The target is a DUF7768 domain-containing protein.

Target sequence: MKKVFVCSPYRGNIEKNTKRAVFAARVICNCGYIPVVPHLYFTQFLNDEDQFERIRGIEYGIELMKECDQLWLLGPEISKGMEYELEIAKEIRIPVILYDEELRRLNPKTLVLDERVDDRFLSIIKGLNCE

Starting binder, the first template: GAREAFAEAVRLLREVLAALSADRRAAREIRELLHHLEKFKRTGAYVVGIRVMRDFAEEFLERYPDAPEARRLLRYTEDWLAEDARS

Structure prediction before any mutation:
């Protein structure tokens, strides 16, 4: 059964970010796949304000991502925690699907012209294996 | 590349440890970070490790603002990451 890693913001508007991640997880379930959503899980027992607990969360995320078949990037906002995950995604060449704030798929071939993203987003996704 | 930058950042981090070795709290934190960095090195996660060192140095300087070694580490990792993002 395909496993899908969800890379999305947590900090900031936690309620909104959590609801969005839950919605994406439901969509993945409806596709017949297994959602892997680190910030719905690790935040229950790791304190993100403790620097070494943050590092441990990064280490766990690396191990989980290696077991996944695909990554869904819920942008256009990219948090510091997401940058760590995307760095690993570049290294292991996991297939990446790009989504906007409304969970609509972004087309990597026309993204430069897409008003929903900016130069920072374009820079960050450079080197990802986008589909 | 990233492997060489990781190694240089670790060397700078060890200079921070040497300069602050008499401060038991600072030394303990840096030694713990070095332990995690060995794990990143073994798995080839060099850019992740550079980002971890950048974030550590930033937070460390909030508590140790007169630590020139930590400022050099922060500047090196920031500059390398900015250049890498433009590549």
């Amino acid at each position: 059964m395909k496993k899908v890693f969800v890379c999305s913001p947590y900090r900031g508007n936690i309620e909104k970010n959590t609801k969005r991640a839950v919605f994406a997880a439901r969509v993945i379930c409806n596709c017949g796949y297994i959602p892997v959503v680190p910030h719905l899980y690790f935040t229950q027992f790791l304190n993100d304000e403790d620097q070494f607990e943050r590092i441990r969360g990064i280490e766990y995320g690396i191990e989980l991502m290696k077991e996944c078949d695909q990554l869904w990037l819920l942008g256009p906002e990219i948090s510091k925690g997401m940058e760590y995950e995307l760095e690993i995604a570049k290294e292991i060449r996991i297939p990446v699907i790009l989504y906007d704030e409304e969970l609509r798929r972004l087309n990597p071939k026309t993204l430069v012209l897409d008003e929903r993203v900016d130069d920072r987003f374009l820079s960050i996704i450079k080197g990802l294996n986008c589909e | 590349g990233a492997r060489e930058a990781f190694a240089e950042a670790v060397r700078l981090l060890r200079e921070v440890l040497a300069a602050l070795s008499a401060d038991r709290r600072a030394a303990r934190e840096i030694r713990e970070l070095l332990h995690h960095l060995e794990k990143f090195k073994r798995t080839g996660a060099y850019v992740v490790g550079i980002r971890v060192m950048r974030d550590f140095a930033e937070e460390f300087l909030e508590r140790y603002p007169d630590a020139p070694e930590a400022r050099r580490l922060l500047r090196y990792t920031e500059d390398w990451l900015a250049e890498d993002a433009r590549s």

All structures and outcomes here come from computational prediction rather than measurement, so real binding may differ.

Step 1. What happens when the binder receives Glu29Val, Gly44Lys, Phe56Ser and Ser87Gln together?

Prediction: The modelled interface deteriorates sharply. Binder position 29 still rests against target Phe52, and loop position 44 still only grazes target Glu91. The binder's Ser56 replaces aromatic packing on target Gln51 with a hydrogen bond, while position 87 loses its backbone hydrogen bond to target Lys126. This step alone cannot apportion the blame.

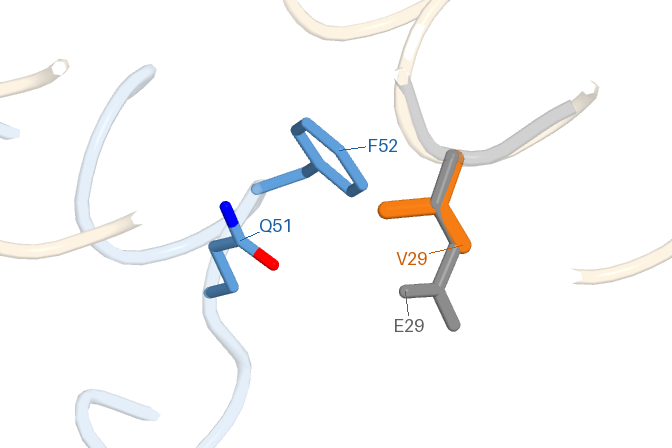
Glu29Val near target Gln51 and Phe52, with the old side chain gray, the new one orange and target residues blue. In every panel, a dashed line is a polar contact in that particular model; the text goes by what most predictions agree on, which may be fewer bonds.

Step 2. What does Arg86Ser do at the end of the binder's fourth helix?

Prediction: Predicted binding is essentially unchanged, and the template stays. Arginine and serine alike only brush target Lys126, which suggests that this side chain contributes little.

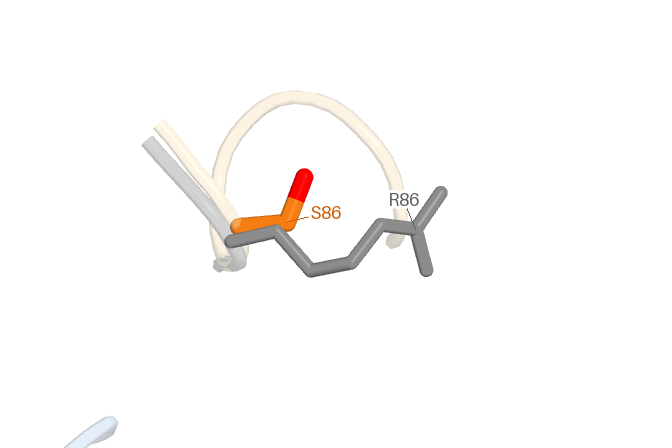
Arg86Ser, with no target residue near enough to be drawn.

Step 3. How does the binder respond to Ala45Pro, in the loop between its second and third helices?

Prediction: Expected affinity holds about level, so the edit is not kept. Alanine skims target Ile88 and Glu91, whereas proline packs against both and against Ile62. However, binder Phe40 loses its packing on target Ile55, and binder Val48 on target Ile88, so gains and losses may cancel.

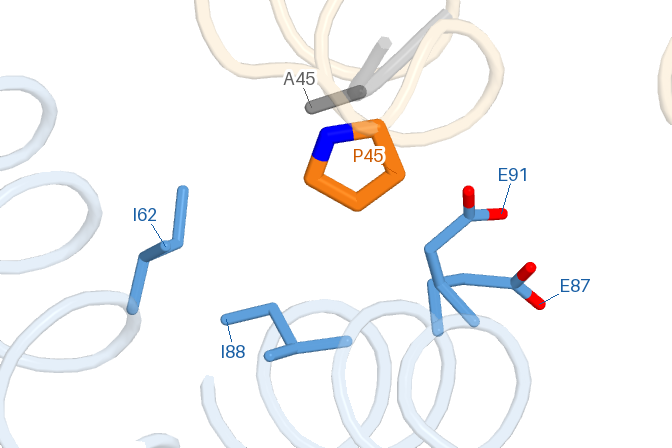
Ala45Pro beside target Ile62, Glu87, Ile88 and Glu91.

Step 4. What follows from combining Leu33Ala, Ala45Leu, Val48Met and Glu59Met in the binder?

Prediction: This variant is expected to be a much weaker binder. In the template, Val48 lies against target Tyr84, Glu87 and Ile88, and binder Glu59 forms a salt bridge with target Arg54; the other two positions make only glancing contact. The variant cannot be placed reliably, so disturbed packing and a lost charge pair are only possible causes.

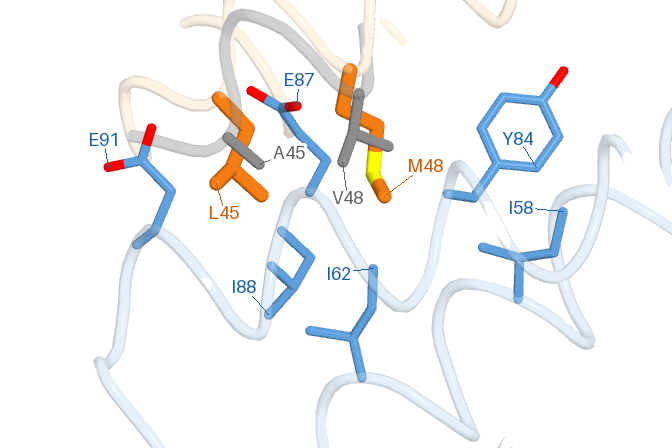
Val48Met and Ala45Leu with target Ile58, Ile62, Tyr84, Glu87, Ile88 and Glu91.

Step 5. What is the effect of Asp55Val in the binder's third helix?

Prediction: Predicted affinity falls steeply. The aspartate packs against target Lys80, pairs with its charge and hydrogen-bonds to target Tyr84. Valine's side chain can make neither polar interaction, which probably explains why no dependable binding arrangement emerges.

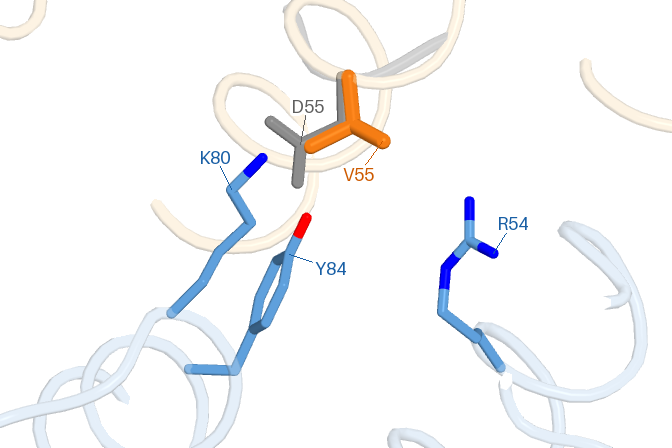
Asp55Val laid onto the template's pose, with target Arg54, Lys80 and Tyr84.

Step 6. How does Glu32Phe, in the binder's second helix, fare?

Prediction: Predicted binding is greatly reduced. Both side chains lie against target Phe52, so the ring adds no new partner, and elsewhere binder Val48 loses its packing on target Tyr84. These modest contact changes do not account for so large a drop.

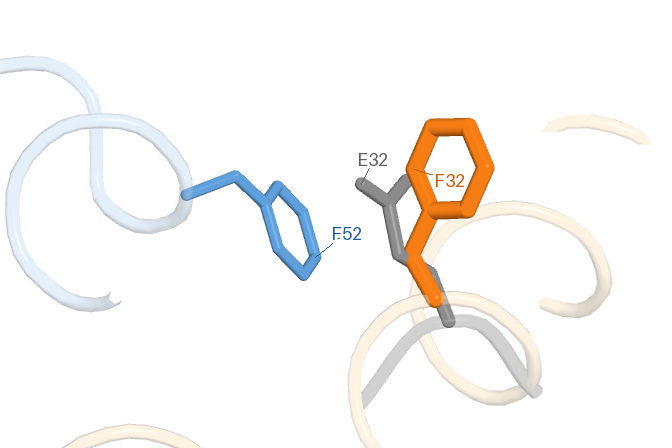
Glu32Phe next to target Phe52.

Step 7. What comes of reversing a charge in the binder's third helix with Arg51Glu?

Prediction: The result is expected to be a weaker binder. Arginine forms salt bridges with target Glu83 and Glu87, whereas glutamate brings a negative charge close to both, making repulsion a likely cause. Position 51 still touches target Tyr84, but binder Val48 and Val52 no longer pack against that ring.

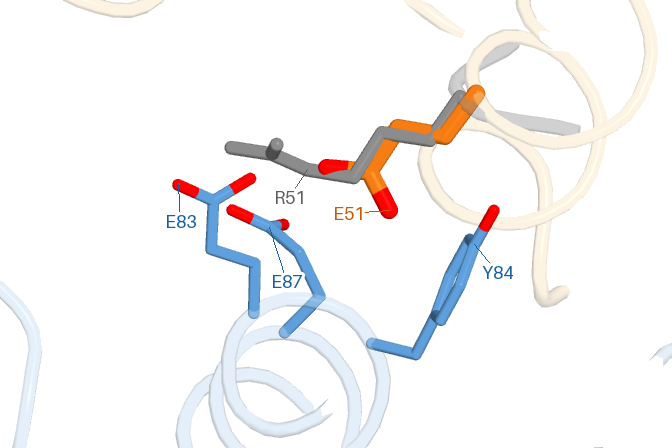
Arg51Glu facing target Glu83, Tyr84 and Glu87.

Step 8. What does Glu58Thr do further along the same helix?

Prediction: There is little change in predicted affinity, and the template stays. Threonine gives up the salt bridge to target Lys80 and finds no lasting partner. That bridge appears dispensable, perhaps because binder Asp55 also pairs with the lysine.

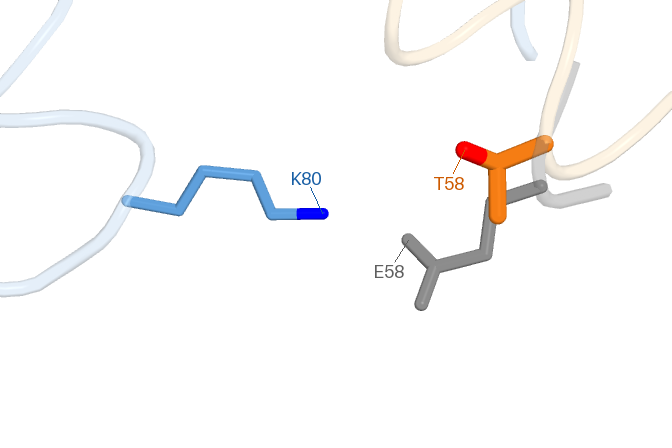
Glu58Thr near target Lys80.

Step 9. What happens with Glu32Tyr in the binder?

Prediction: The modelled interface deteriorates markedly. Tyrosine keeps the packing on target Phe52 and adds a hydrogen bond to target Arg56, so the contacts alone do not explain the loss. Since phenylalanine also fares badly here, the site may disfavor bulky rings or prefer a negative charge in the vicinity of that arginine.

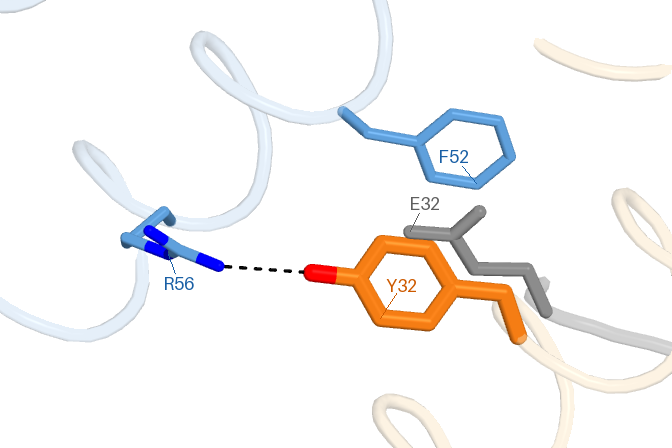
Glu32Tyr with target Phe52 and Arg56.

Step 10. How does the binder fare with Phe56Ser alone?

Prediction: Predicted affinity falls. As in step 1, this third-helix position exchanges packing on target Gln51 for a hydrogen bond. The ring's broad surface is probably worth more than a bond that must compete with water. The fall is smaller than in step 1, suggesting that the other edits there add to the damage.

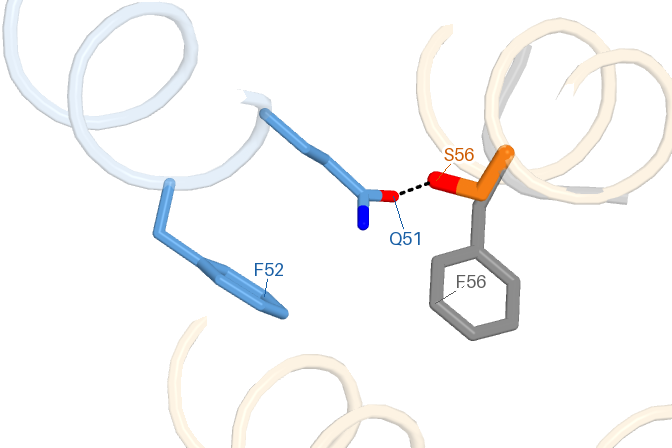
Phe56Ser beside target Gln51 and Phe52.

Step 11. What is the effect of Lys39Phe in the binder's second helix?

Prediction: Predicted binding is improved, and this variant becomes the template. Lysine forms a salt bridge with target Glu59, while phenylalanine spreads across target Glu59, Ile62 and Glu63. Glutamates have nonpolar carbons behind their charged tips, and covering these along with the isoleucine plausibly outweighs the lost charge pair. Binder Val47 also gains a backbone hydrogen bond to target Glu91.

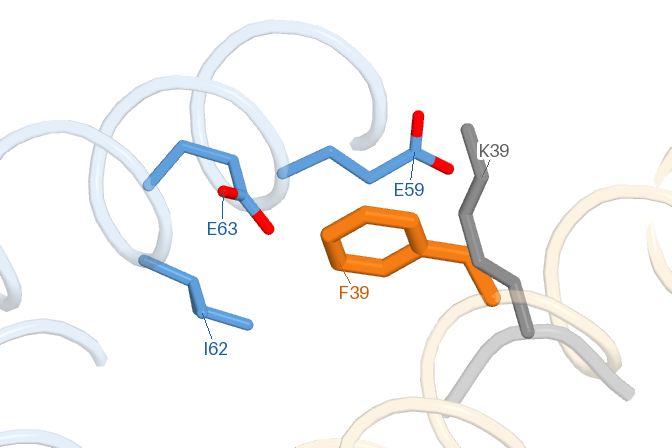
Lys39Phe with target Glu59, Ile62 and Glu63.

Step 12. What does Arg51Met do to this template?

Prediction: Predicted affinity rises, and Met51 is carried forward with Phe39. The salt bridges to target Glu83 and Glu87 disappear, and methionine lies along those residues and target Tyr84. A flexible, neutral chain may cover this patch without the cost of stripping water from a charge, and without the repulsion that glutamate seems to meet in step 7.

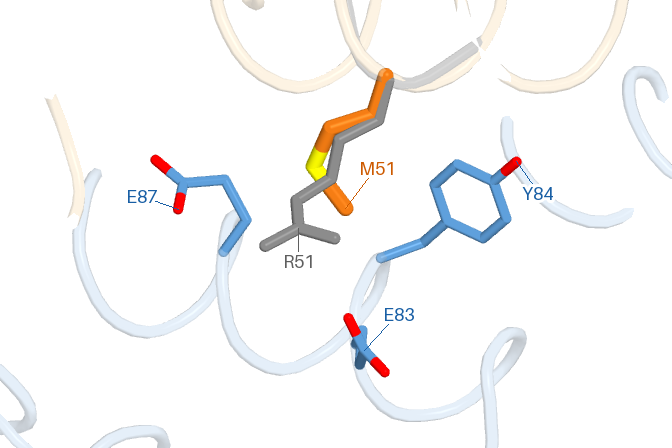
Arg51Met against target Glu83, Tyr84 and Glu87.

Step 13. How does Val47Thr, early in the binder's third helix, affect the design?

Prediction: The modelled interface is about as good as before, so the template keeps valine. The two side chains have similar branched shapes and both rest on target Glu87, with the hydroxyl adding no new contact.

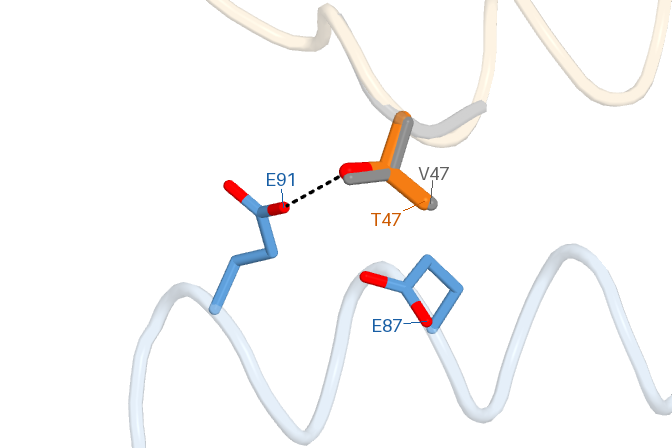
Val47Thr near target Glu87 and Glu91.

Step 14. What results when the binder takes Glu29Arg, Phe39Asp, Ala45Pro and Met51Phe at once?

Prediction: A far weaker binder is expected. Its placement is too uncertain to reveal new contacts. Aspartate removes the ring that covers target Glu59, Ile62 and Glu63 and could be repelled by those acids. Yet the edits facing target Phe52, Glu91 and Tyr84 may also contribute.

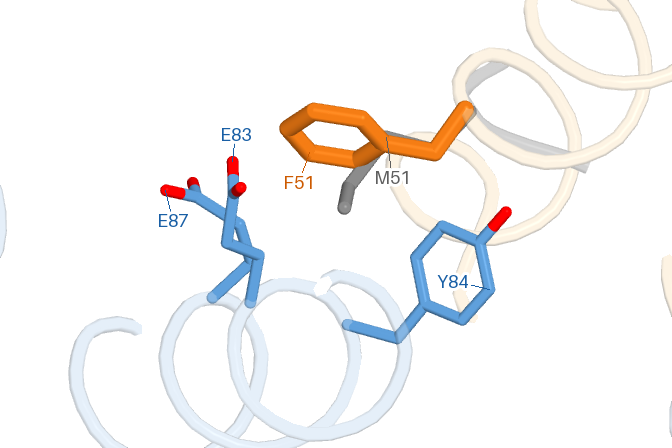
Met51Phe with target Glu83, Tyr84 and Glu87.

Step 15. What follows from Arg86Lys in the binder's fourth helix?

Prediction: Predicted binding stays much the same, and the edit is left behind. Lysine retains both the positive charge and the marginal contact with target Lys126. As in step 2, the position looks tolerant.

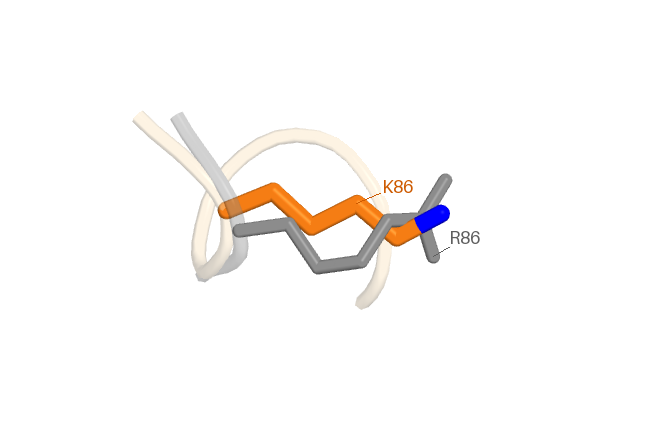
Arg86Lys, with no target residue within drawing range.

Step 16. How do the binder edits Glu32Arg, Phe39Ser, Met51Ile and Glu58Asp act together?

Prediction: Predicted affinity falls a long way. Binder Arg32 still meets target Phe52 but sits near the like-charged target Arg56. Serine at binder position 39 shrinks broad packing to a faint touch on target Glu59. Binder Ile51 keeps methionine's partners, while Asp58 loses hold of target Lys80. Repulsion and lost packing are plausible causes, though neither is isolated.

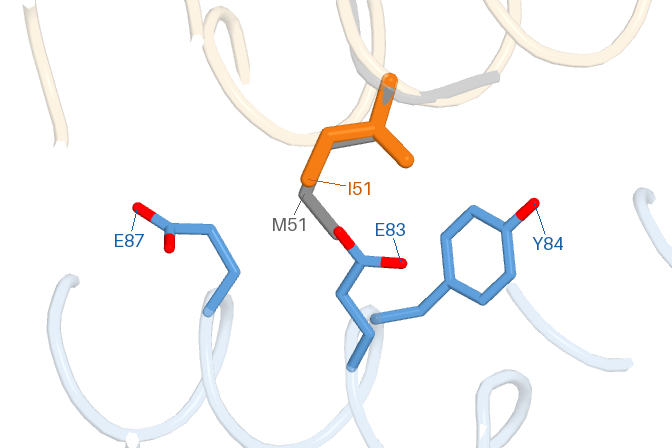
Met51Ile beside target Glu83, Tyr84 and Glu87.

Step 17. What happens when Ala45Met, Val47Thr, Ala57Thr and Leu73Phe enter the binder?

Prediction: The modelled interface improves, and all four edits join the template. In the loop, methionine packs against target Ile62 and Glu91, which alanine hardly reaches. Binder Thr47 stays on target Glu87, and binder positions 57 and 73 have no persistent target contact before or after. Binder Met51 gains a backbone hydrogen bond to target Tyr84, and binder Arg63 a hydrogen bond to target Gln51. Fuller loop packing may help, but the credit belongs to the group.

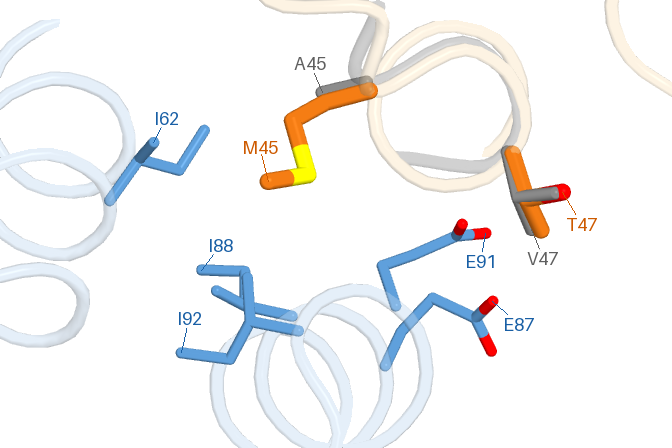
Ala45Met and Val47Thr with target Ile62, Glu87, Ile88, Glu91 and Ile92.

Step 18. What comes of Leu33Ile, Phe39Arg, Thr47Ser and Val52Ala in the binder?

Prediction: Predicted binding is sharply reduced, and the template stands. Binder Arg39 forms a salt bridge with target Glu59, but leaves target Ile62 and Glu63 and approaches the positive target Arg56. Binder Ala52 loses valine's packing on target Ile55 and Tyr84, while position 33 remains marginal. Binder Ser47 adds hydrogen bonds to target Glu87 and Glu91, which apparently cannot offset the combined losses.

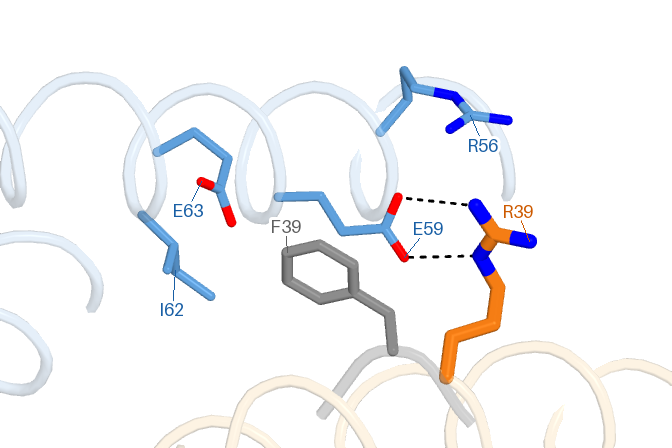
Phe39Arg among target Arg56, Glu59, Ile62 and Glu63.

The best design overall is the template from step 17, which is expected to be a much stronger binder than the start. It carries Lys39Phe, Ala45Met, Val47Thr, Arg51Met, Ala57Thr and Leu73Phe, and its interface is modelled with confidence.

Final binder: GAREAFAEAVRLLREVLAALSADRRAAREIRELLHHLEFFKRTGMYTVGIMVMRDFTEEFLERYPDAPEARRFLRYTEDWLAEDARS

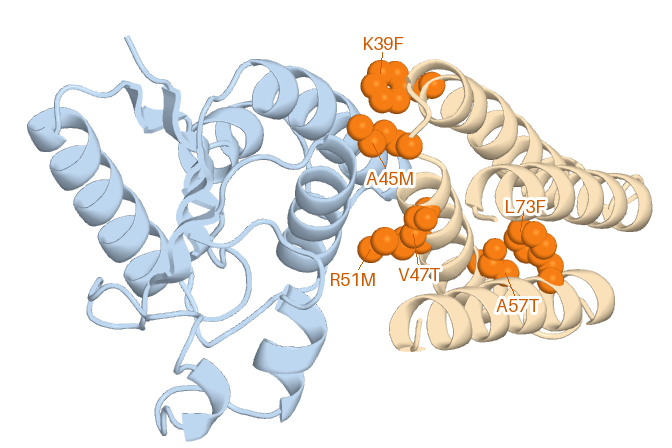
The final complex, with the target pale blue, the binder pale orange and side chains that differ from the start as orange spheres.

Against this target, the predictions favor nonpolar packing even across acidic patches: phenylalanine at binder position 39 over target Glu59, Ile62 and Glu63, and methionine at 51 along target Glu83, Tyr84 and Glu87. Binder Phe40, Val48 and Val52 supply further hydrophobic contact, and His36 hydrogen-bonds to target Glu59. Binder Met45 extends the packing, although its benefit is seen only alongside other edits.

The predictions also favor keeping the binder's Asp55 for target Lys80 and Tyr84, its Glu32 against target Phe52, and its Phe56 ring against target Gln51. Binder positions 47, 58 and 86 tolerate the single edits tried. The changes to avoid in the binder are aromatic rings at 32, a negative charge at 51, valine at 55 and serine at 56. Combined edits also caution, less directly, against small or charged side chains at 39 and against shrinking Val52.